# Fitting a minibinder to a putative pre-16S rRNA nuclease

The chosen site on this putative pre-16S rRNA nuclease from the Parcubacteria group mixes nonpolar helix and strand surfaces with polar loops and charges of both signs. A binder must cover the greasy parts without stranding polar groups away from water. All structures and outcomes described here came from computation, and none was measured.

Target sequence: MTDVKILAIDFGQKNIGLAVSNQNETIAFPHSVLTNDRQLLRNLEKIVSTEGVEKIVLGESLYKKNTKNNEQLIQFKQELTQRLNLPIDCEDELLTSEAIRAIKPQTKKHRHDLAAMLILEAYLKRKHN

Starting binder, 82 residues in four helices: SKEEALRYLKAFVKGNFRILKALRKKGVDKKVLAEAFDKASFGMEEIEKIAAKDKEAERKFEEAANKAKSHEELVELYEKSI

This is the structural model for those sequences.
């Protein structure tokens, strides 16, 4: 398989956390936090272009979450596919969700991007095993 | 400085490693998770501040990051480069 930069997304109703991989897809780094507003897909498109992202990983826990949040996540995934035309994989966030809920952020600035990093780290470890 | 960047990188790797262990084991102590998250956030934030001020440090960090297969290896490669 060709190694590509991967963007992981921690989708939330108000904020979106972003993390990116290195080019070898072995390490995840936090990137930024975006507001979930009308500019979201445009801002994501810019980041995808700037970072050279060719795959998206979306955190997903459809089995144990609020049904309304799941509907928003499904719709967001469809919009991502239509707008960015990139492969989208999902990371089962059951373990990630428990870790995220246990973590108390020290600064508001980094919590969502660090959550996205945890999603990407889990994905990368699974991919390489 | 390069030494300062390395110190913050080590804090980031240590915090990130603890987070990964927690993700794989389930039910790990909340204090361990919180501590690891704080160290990861602190170290990365400081690395970003240093990179904004020192383009050579940013370039060397990026070069090491593109070679490394783990955060531990990243620290080793970056330290070797400075």
């Amino acid at each position: 398989m060709t190694d590509v930069k991967i963007l992981a997304i921690d989708f939330g109703q108000k904020n979106i956390g972003l993390a990116v991989s290195n080019q070898n897809e072995t390490i995840a780094f936090p990137h930024s936090v975006l507001t979930n507003d009308r500019q979201l897909l445009r801002n994501l498109e810019k980041i995808v272009s700037t970072e050279g992202v060719e795959k998206i990983v979306l955190g997903e826990s459809l089995y144990k979450k609020n049904t309304k949040n799941n509907e928003q996540l499904i719709q967001f995934k469809q919009e991502l596919t239509q707008r960015l035309n990139l492969p989208i994989d999902c990371e089962d966030e059951l373990l990630t969700s428990e870790a995220i809920r246990a973590i108390k952020p020290q600064t508001k600035k980094h919590r969502h991007d660090l959550a996205a990093m945890l999603i990407l780290e889990a994905y990368l470890k699974r991919k390489h095993n | 400085s390069k030494e300062e960047a390395l110190r913050y990188l080590k804090a980031f790797v240590k915090g990130n490693f603890r987070i990964l262990k927690a993700l794989r084991k389930k039910g790990v102590d909340k204090k361990v998770l919180a501590e690891a998250f704080d160290k990861a956030s602190f170290g990365m934030e400081e690395i970003e501040k240093i990179a904004a001020k020192d383009k050579e440090a940013e370039r060397k960090f990026e070069e090491a990051a593109n070679k490394a297969k783990s955060h531990e290896e990243l620290v080793e490669l970056y330290e070797k480069s400075i």

Each candidate was built from, and compared with, the best design so far. Edited residues always belong to the binder.

## Helix 1 and the edges of the interface

The first candidate carried Glu45Asp + Ala68Arg. Glu45 rested against target His110, and the backbone of Ala68 hydrogen-bonded to target Thr26. The pair was predicted to destabilize the complex severely. No reliable binding arrangement emerged, leaving the cause unclear.

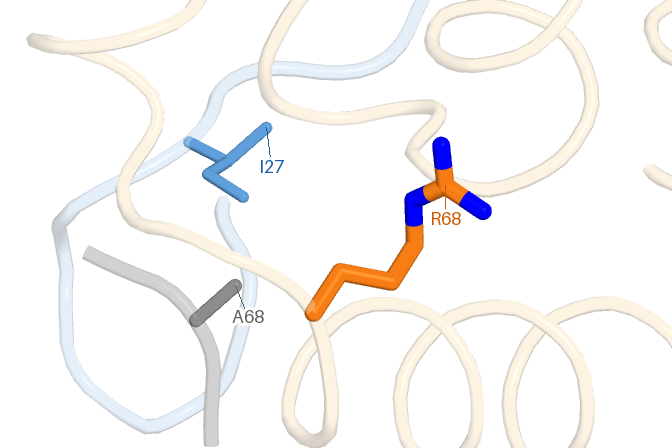
Ala68Arg near target Ile27, overlaid on the earlier pose, with the old side chain gray, the new one orange and the target blue. The close-ups each come from a single predicted structure, whose polar contacts are dashed; the text follows the consensus of the predictions, so the two can differ.

Leu20Tyr + Leu23Arg replaced helix 1 leucines that touched target Glu121 and target Leu95 and Leu118, respectively. A large destabilization was predicted, and the binder could not be placed with confidence. A charge at position 23 may suit those nonpolar neighbors poorly.

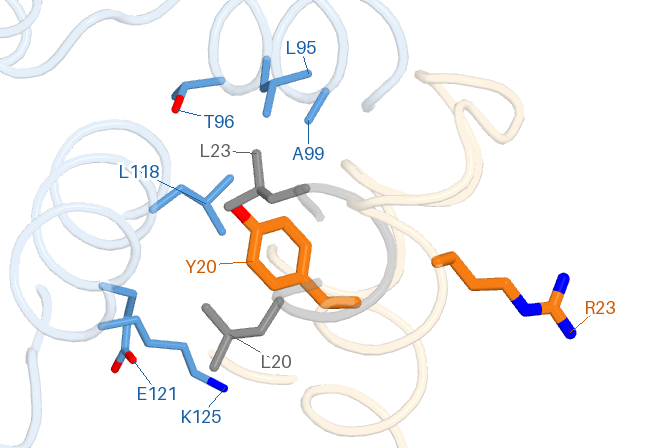
Leu20Tyr + Leu23Arg overlaid on the earlier pose, near target Leu95, Leu118 and Glu121.

In Glu48Lys + Lys69Tyr, the original glutamate grazed target His110 and the lysine lay against target Thr26. These edits were predicted to destabilize the complex greatly. The pose was uncertain, and such modest original contacts did not explain the loss.

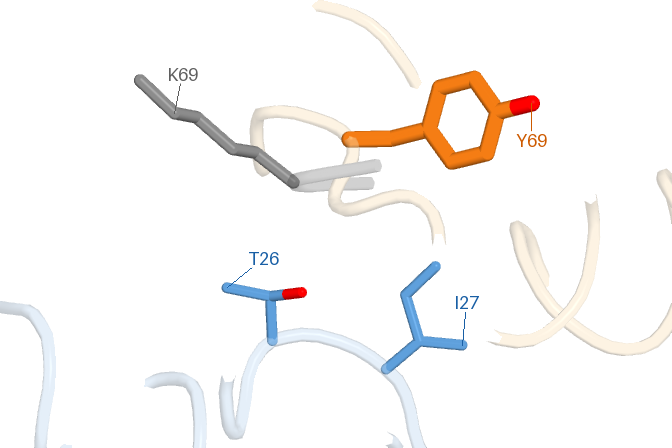
Lys69Tyr overlaid on the earlier pose, beside target Thr26 and Ile27.

Leu20Arg + Arg24Lys changed the leucine next to target Glu121 and an arginine pressed against the like-charged target Lys125. The edits were predicted to stabilize the complex and were both carried forward. Arg20 formed a salt bridge with Glu121, while Lys24 kept no persistent target contact. Better charge matching was the likely reason, though neither edit was tested alone.

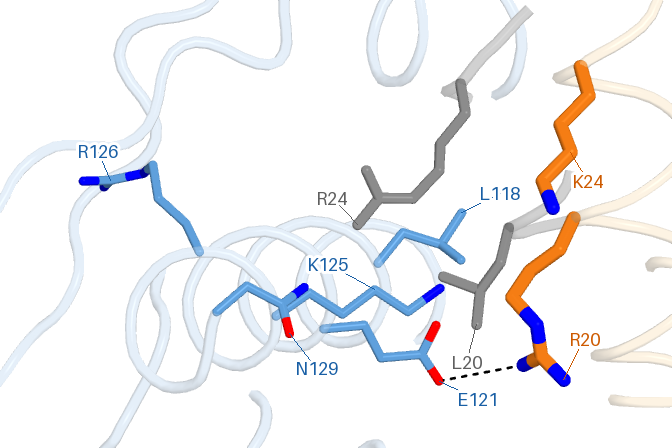
Leu20Arg + Arg24Lys with target Leu118, Glu121 and Lys125.

## The nonpolar face and the loop after helix 3

Lys30Val + Ala40Phe altered helix 2, where Lys30 leaned on target Ile103 and Ala40 just reached target Leu114. The prediction was a strongly destabilized complex. Phe40 met target Pro30, Leu114 and Met117, but Val30 only brushed Ile103, and binder Leu33 lost target Ile100. The added ring may have wedged the surfaces apart.

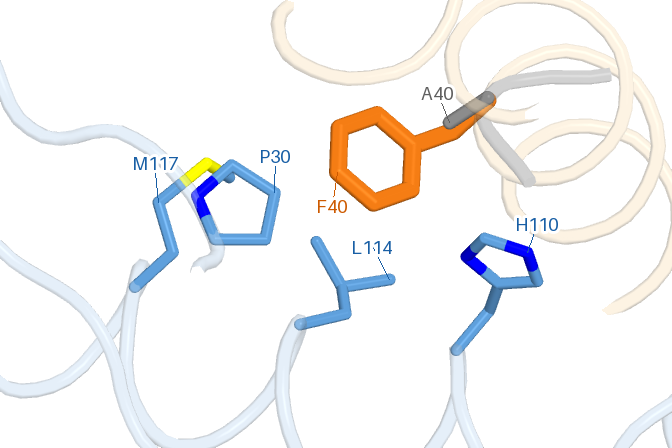
Ala40Phe among target Pro30, Leu114 and Met117.

Next came Asn66Phe + Lys69Glu. Asn66 touched target Gln23 and made a backbone hydrogen bond to target Asn24, while Lys69 skimmed target Thr26 and Ile27. This candidate was predicted to destabilize the complex. Phe66 kept Gln23 but lost the hydrogen bond, and the binder shifted, separating its Leu33 and Ala34 from target Ile103. An aromatic ring may fit this polar loop poorly.

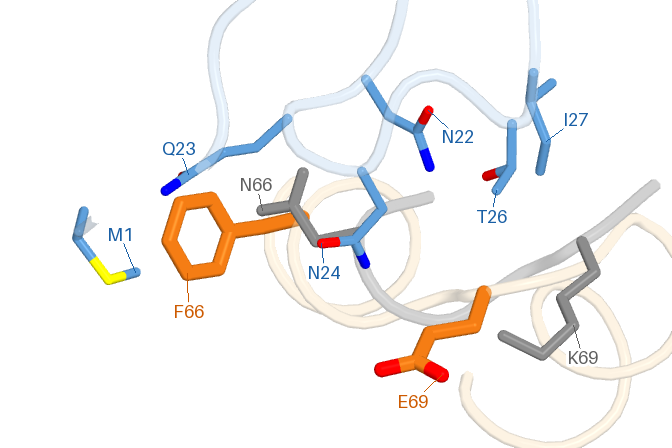
Asn66Phe + Lys69Glu beside target Gln23, Asn24, Thr26 and Ile27.

Phe12Leu + Leu74Gln changed residues that covered target Pro30 and Phe29, respectively. Together they were predicted to destabilize the complex sharply, and no dependable pose was found. A smaller side chain and a polar one probably shielded this hydrophobic patch less well.

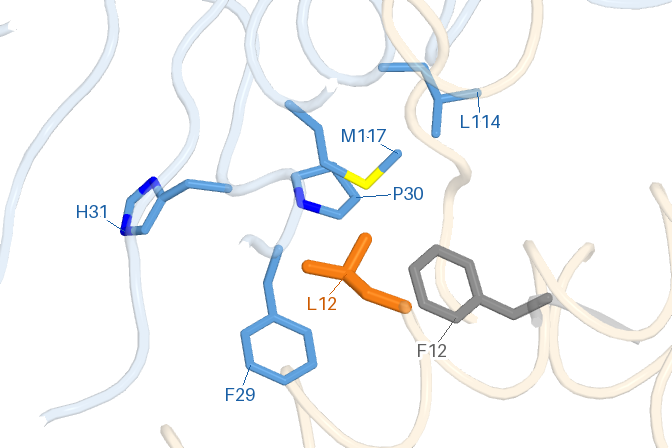
Phe12Leu overlaid on the earlier pose, near target Phe29, Pro30 and Met117.

Leu33Ala + Lys69Leu edited the leucine nestled against target Ala99, Ile100 and Ile103, and the lysine at the fringe of target Thr26 and Ile27. Predicted stability fell steeply, and the binder's placement was unresolved. Alanine may have left a cavity, although every replacement of Lys69 had also appeared in a poorer candidate.

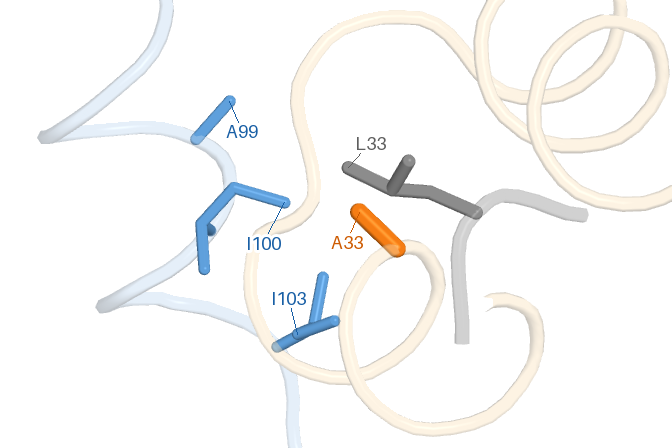
Leu33Ala overlaid on the earlier pose, facing target Ala99, Ile100 and Ile103.

## Helix 2 and its neighboring contacts

In Asn16His + Phe37Trp, the asparagine had touched target Met117, and the phenylalanine target Ile103, Pro105, His110, Arg111 and Leu114. This pair was predicted to stabilize the complex and joined the best design so far. His16 kept Met117 and hydrogen-bonded to target Glu121. Trp37 retained Ile103 and Leu114 while reaching target Ile100, Thr107, Ala115 and Leu118. The larger ring plausibly filled the space between the target helices better, but the new hydrogen bond may also have contributed.

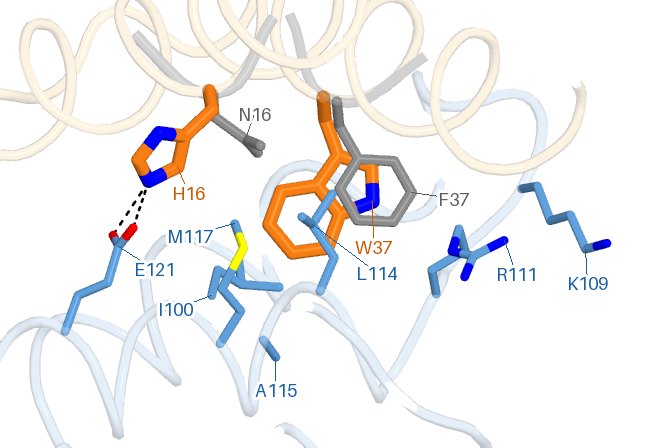
Asn16His + Phe37Trp with target Ile100, Leu114, Ala115, Met117 and Glu121.

Glu48Val + Asn66Trp replaced a glutamate that now formed a salt bridge with target Arg111, near target Asp113, and the asparagine at target Gln23 and Asn24. The complex was predicted to be far less stable. The binder took a different pose in which neither new residue held a lasting contact, suggesting that the lost polar interactions had helped position it.

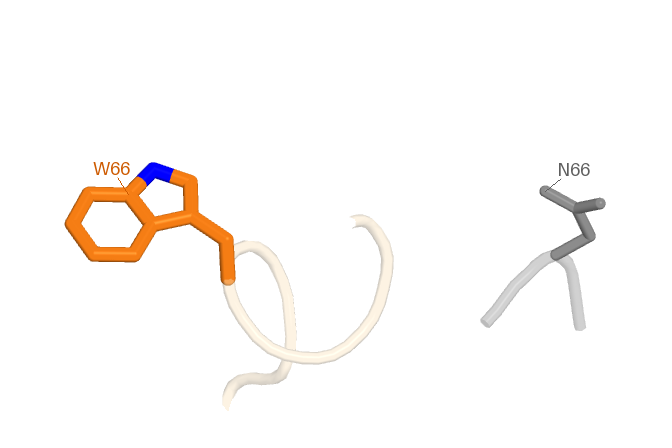
Asn66Trp with the old binder overlaid on the new pose and no target residue near enough to draw.

Leu33Phe + Leu74Phe enlarged the leucines against target Ala99 and Ile103 and against target Phe29. The edits were predicted to destabilize the complex. Both rings kept those partners and Phe33 added target Ile100, but binder Lys30 lost Ile103 and binder Met44 lost target Arg111. The extra bulk may have displaced neighboring contacts.

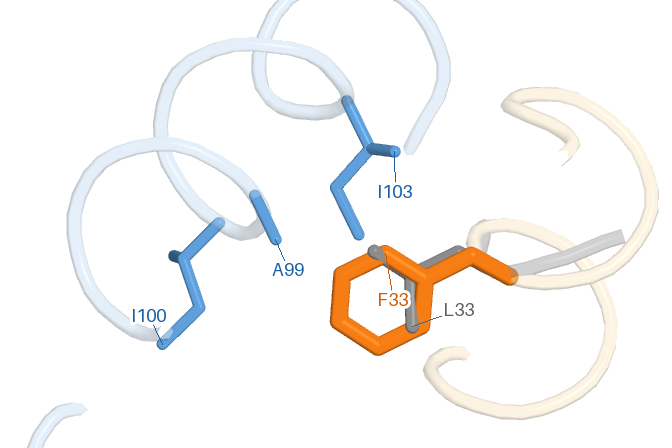
Leu33Phe against target Ala99, Ile100 and Ile103.

For Leu23Ser + Asp38Ser, the leucine lay lightly on target Thr96, Ala99 and Leu118. The aspartate touched target Thr107 and Lys108, hydrogen-bonding to the latter's backbone. A major destabilization was predicted. Ser23 made only glancing contacts, and Ser38 merely brushed target Gln106. Serine was probably too short to hold the loop at position 38, too polar for position 23, or both.

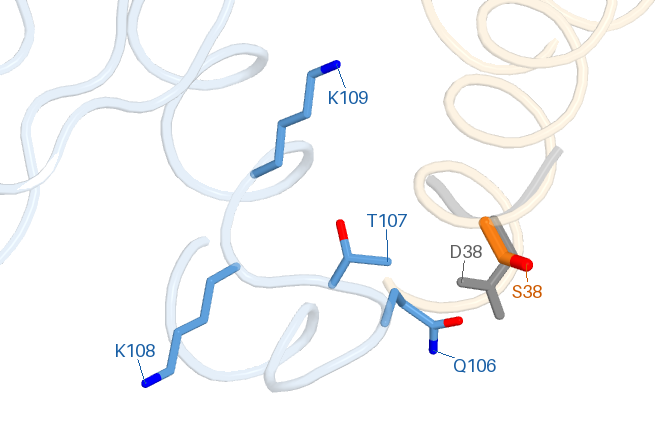
Asp38Ser by target Gln106, Thr107 and Lys108.

Lys30Glu + His71Lys changed the lysine on target Ile103 and a helix 4 histidine that touched target Ile27 and hydrogen-bonded to the backbone of target Ala28. The combination was predicted to destabilize the complex heavily. Lys71 preserved both interactions and added a salt bridge to target Glu121, yet Glu30 scarcely reached Ile103, and binder Trp37 and Asp38 lost target Thr107. The salt bridge apparently could not offset a looser helix 2.

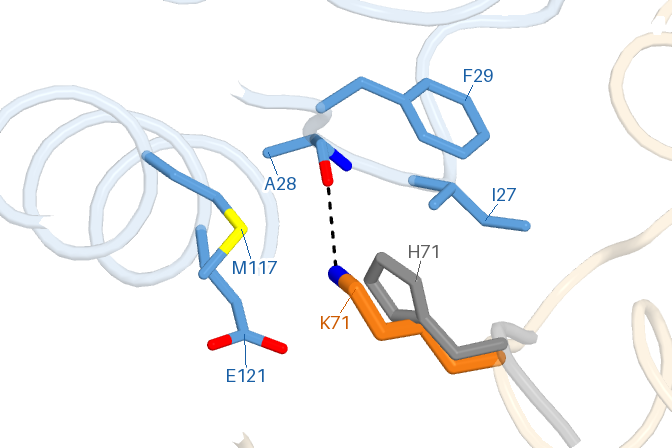
His71Lys near target Ile27, Ala28 and Glu121.

Trp37Tyr + Glu48Leu edited the ring between the target helices and the glutamate paired with target Arg111. Here the predicted destabilization was large. Tyr37 hydrogen-bonded to the backbone of target His110 and Arg111 but gave up target Ala115 and Leu118, and Leu48 found no steady partner. The new bonds probably did not repay the lost burial and salt bridge.

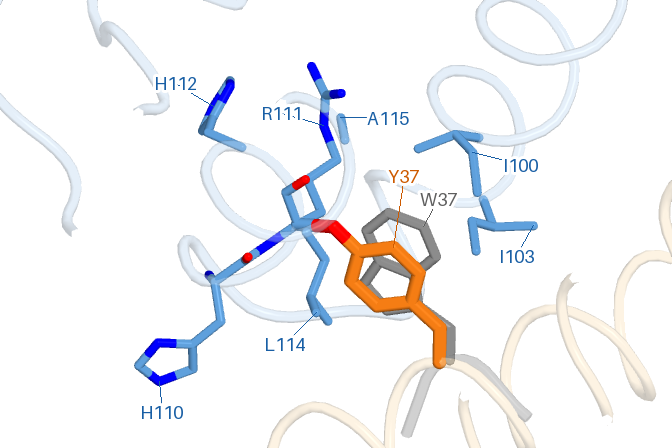
Trp37Tyr among target Ile100, Ile103, His110, Arg111 and Leu114.

## Helices 3 and 4 at the target strands

Ala65Phe + His71Leu replaced an alanine that touched target Phe29 and bonded through its backbone to target Asn22, along with the histidine at target Ile27 and Ala28. The edits were predicted to stabilize the complex and were retained. Phe65 kept its backbone bond and spread over target Val20, Ser21, Asn22, Ile27 and Phe29. Leu71 met Ile27 and target Met117, and binder Leu9 and Phe12 gained contact with Phe29. Fuller nonpolar coverage likely outweighed the histidine's lost hydrogen bond.

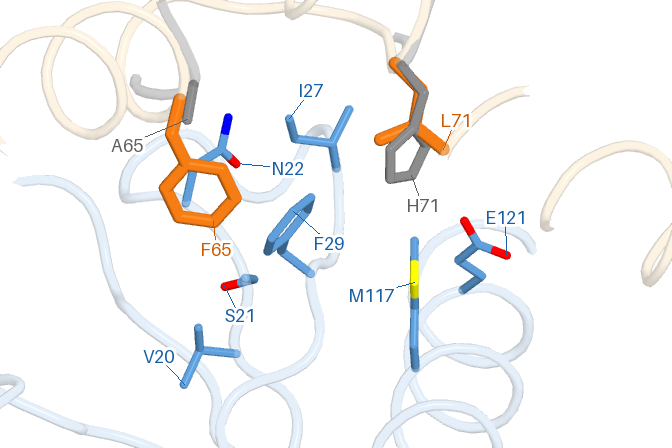
Ala65Phe + His71Leu with target Val20, Asn22, Ile27, Phe29 and Met117.

Phe65Ala + Leu71Lys changed the same residues, which now covered the strand surface and target Ile27 and Met117. This was predicted to destabilize the complex greatly. Ala65 kept only target Asn22 and Phe29, Lys71 regained the Ala28 backbone bond but lost Met117, and binder Leu9 and Phe12 left Phe29. The result again suggested a preference for nonpolar coverage, without separating the two positions.

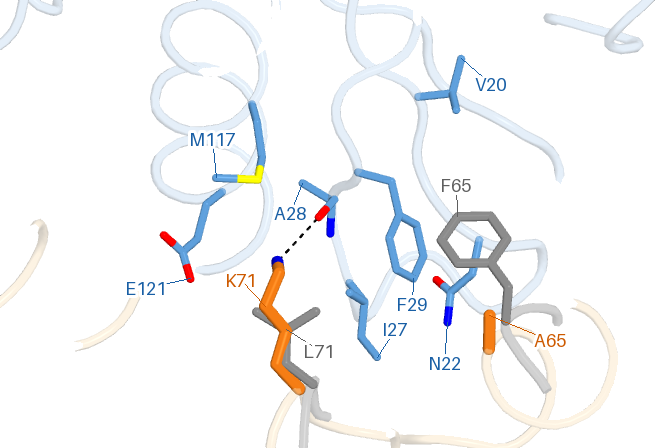
Phe65Ala + Leu71Lys near target Ile27, Ala28, Phe29 and Met117.

## The assembled interface

The best design overall carried Asn16His + Leu20Arg + Arg24Lys + Phe37Trp + Ala65Phe + His71Leu. It was predicted to form a far more stable complex than the starting binder, with a confidently modelled interface.

Final sequence: SKEEALRYLKAFVKGHFRIRKALKKKGVDKKVLAEAWDKASFGMEEIEKIAAKDKEAERKFEEAFNKAKSLEELVELYEKSI

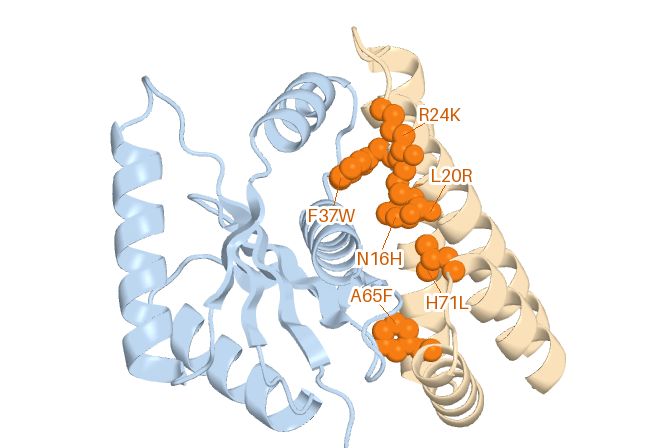
The whole final complex, with the target pale blue, the binder pale orange and side chains that differ from the start as orange spheres.

## What this target wants from a binder

Because edits came in pairs, preferences at single positions remained inferences. The predictions favored large aromatics at two sites: binder Trp37 among target Ile100, Ile103, Leu114 and Ala115, and binder Phe65 over target Val20, Ile27 and Phe29. Around them, they favored Phe12 and leucines at binder positions 23, 33, 71 and 74.

The favored polar residues had specific partners: binder His16 and Arg20 with target Glu121, Glu48 with target Arg111, Asp38 with the loop around target Thr107, and Asn66 with target Gln23 and Asn24. Lysine was retained at binder positions 30, beside target Ile103, and 69.

The predictions argued against smaller or polar replacements on the nonpolar face, lysine at binder position 71, removal of the acid at 48, and aromatic bulk at 33, 40, 66 or 74. A new salt bridge or hydrogen bond did not ensure a predicted gain when packing was lost elsewhere.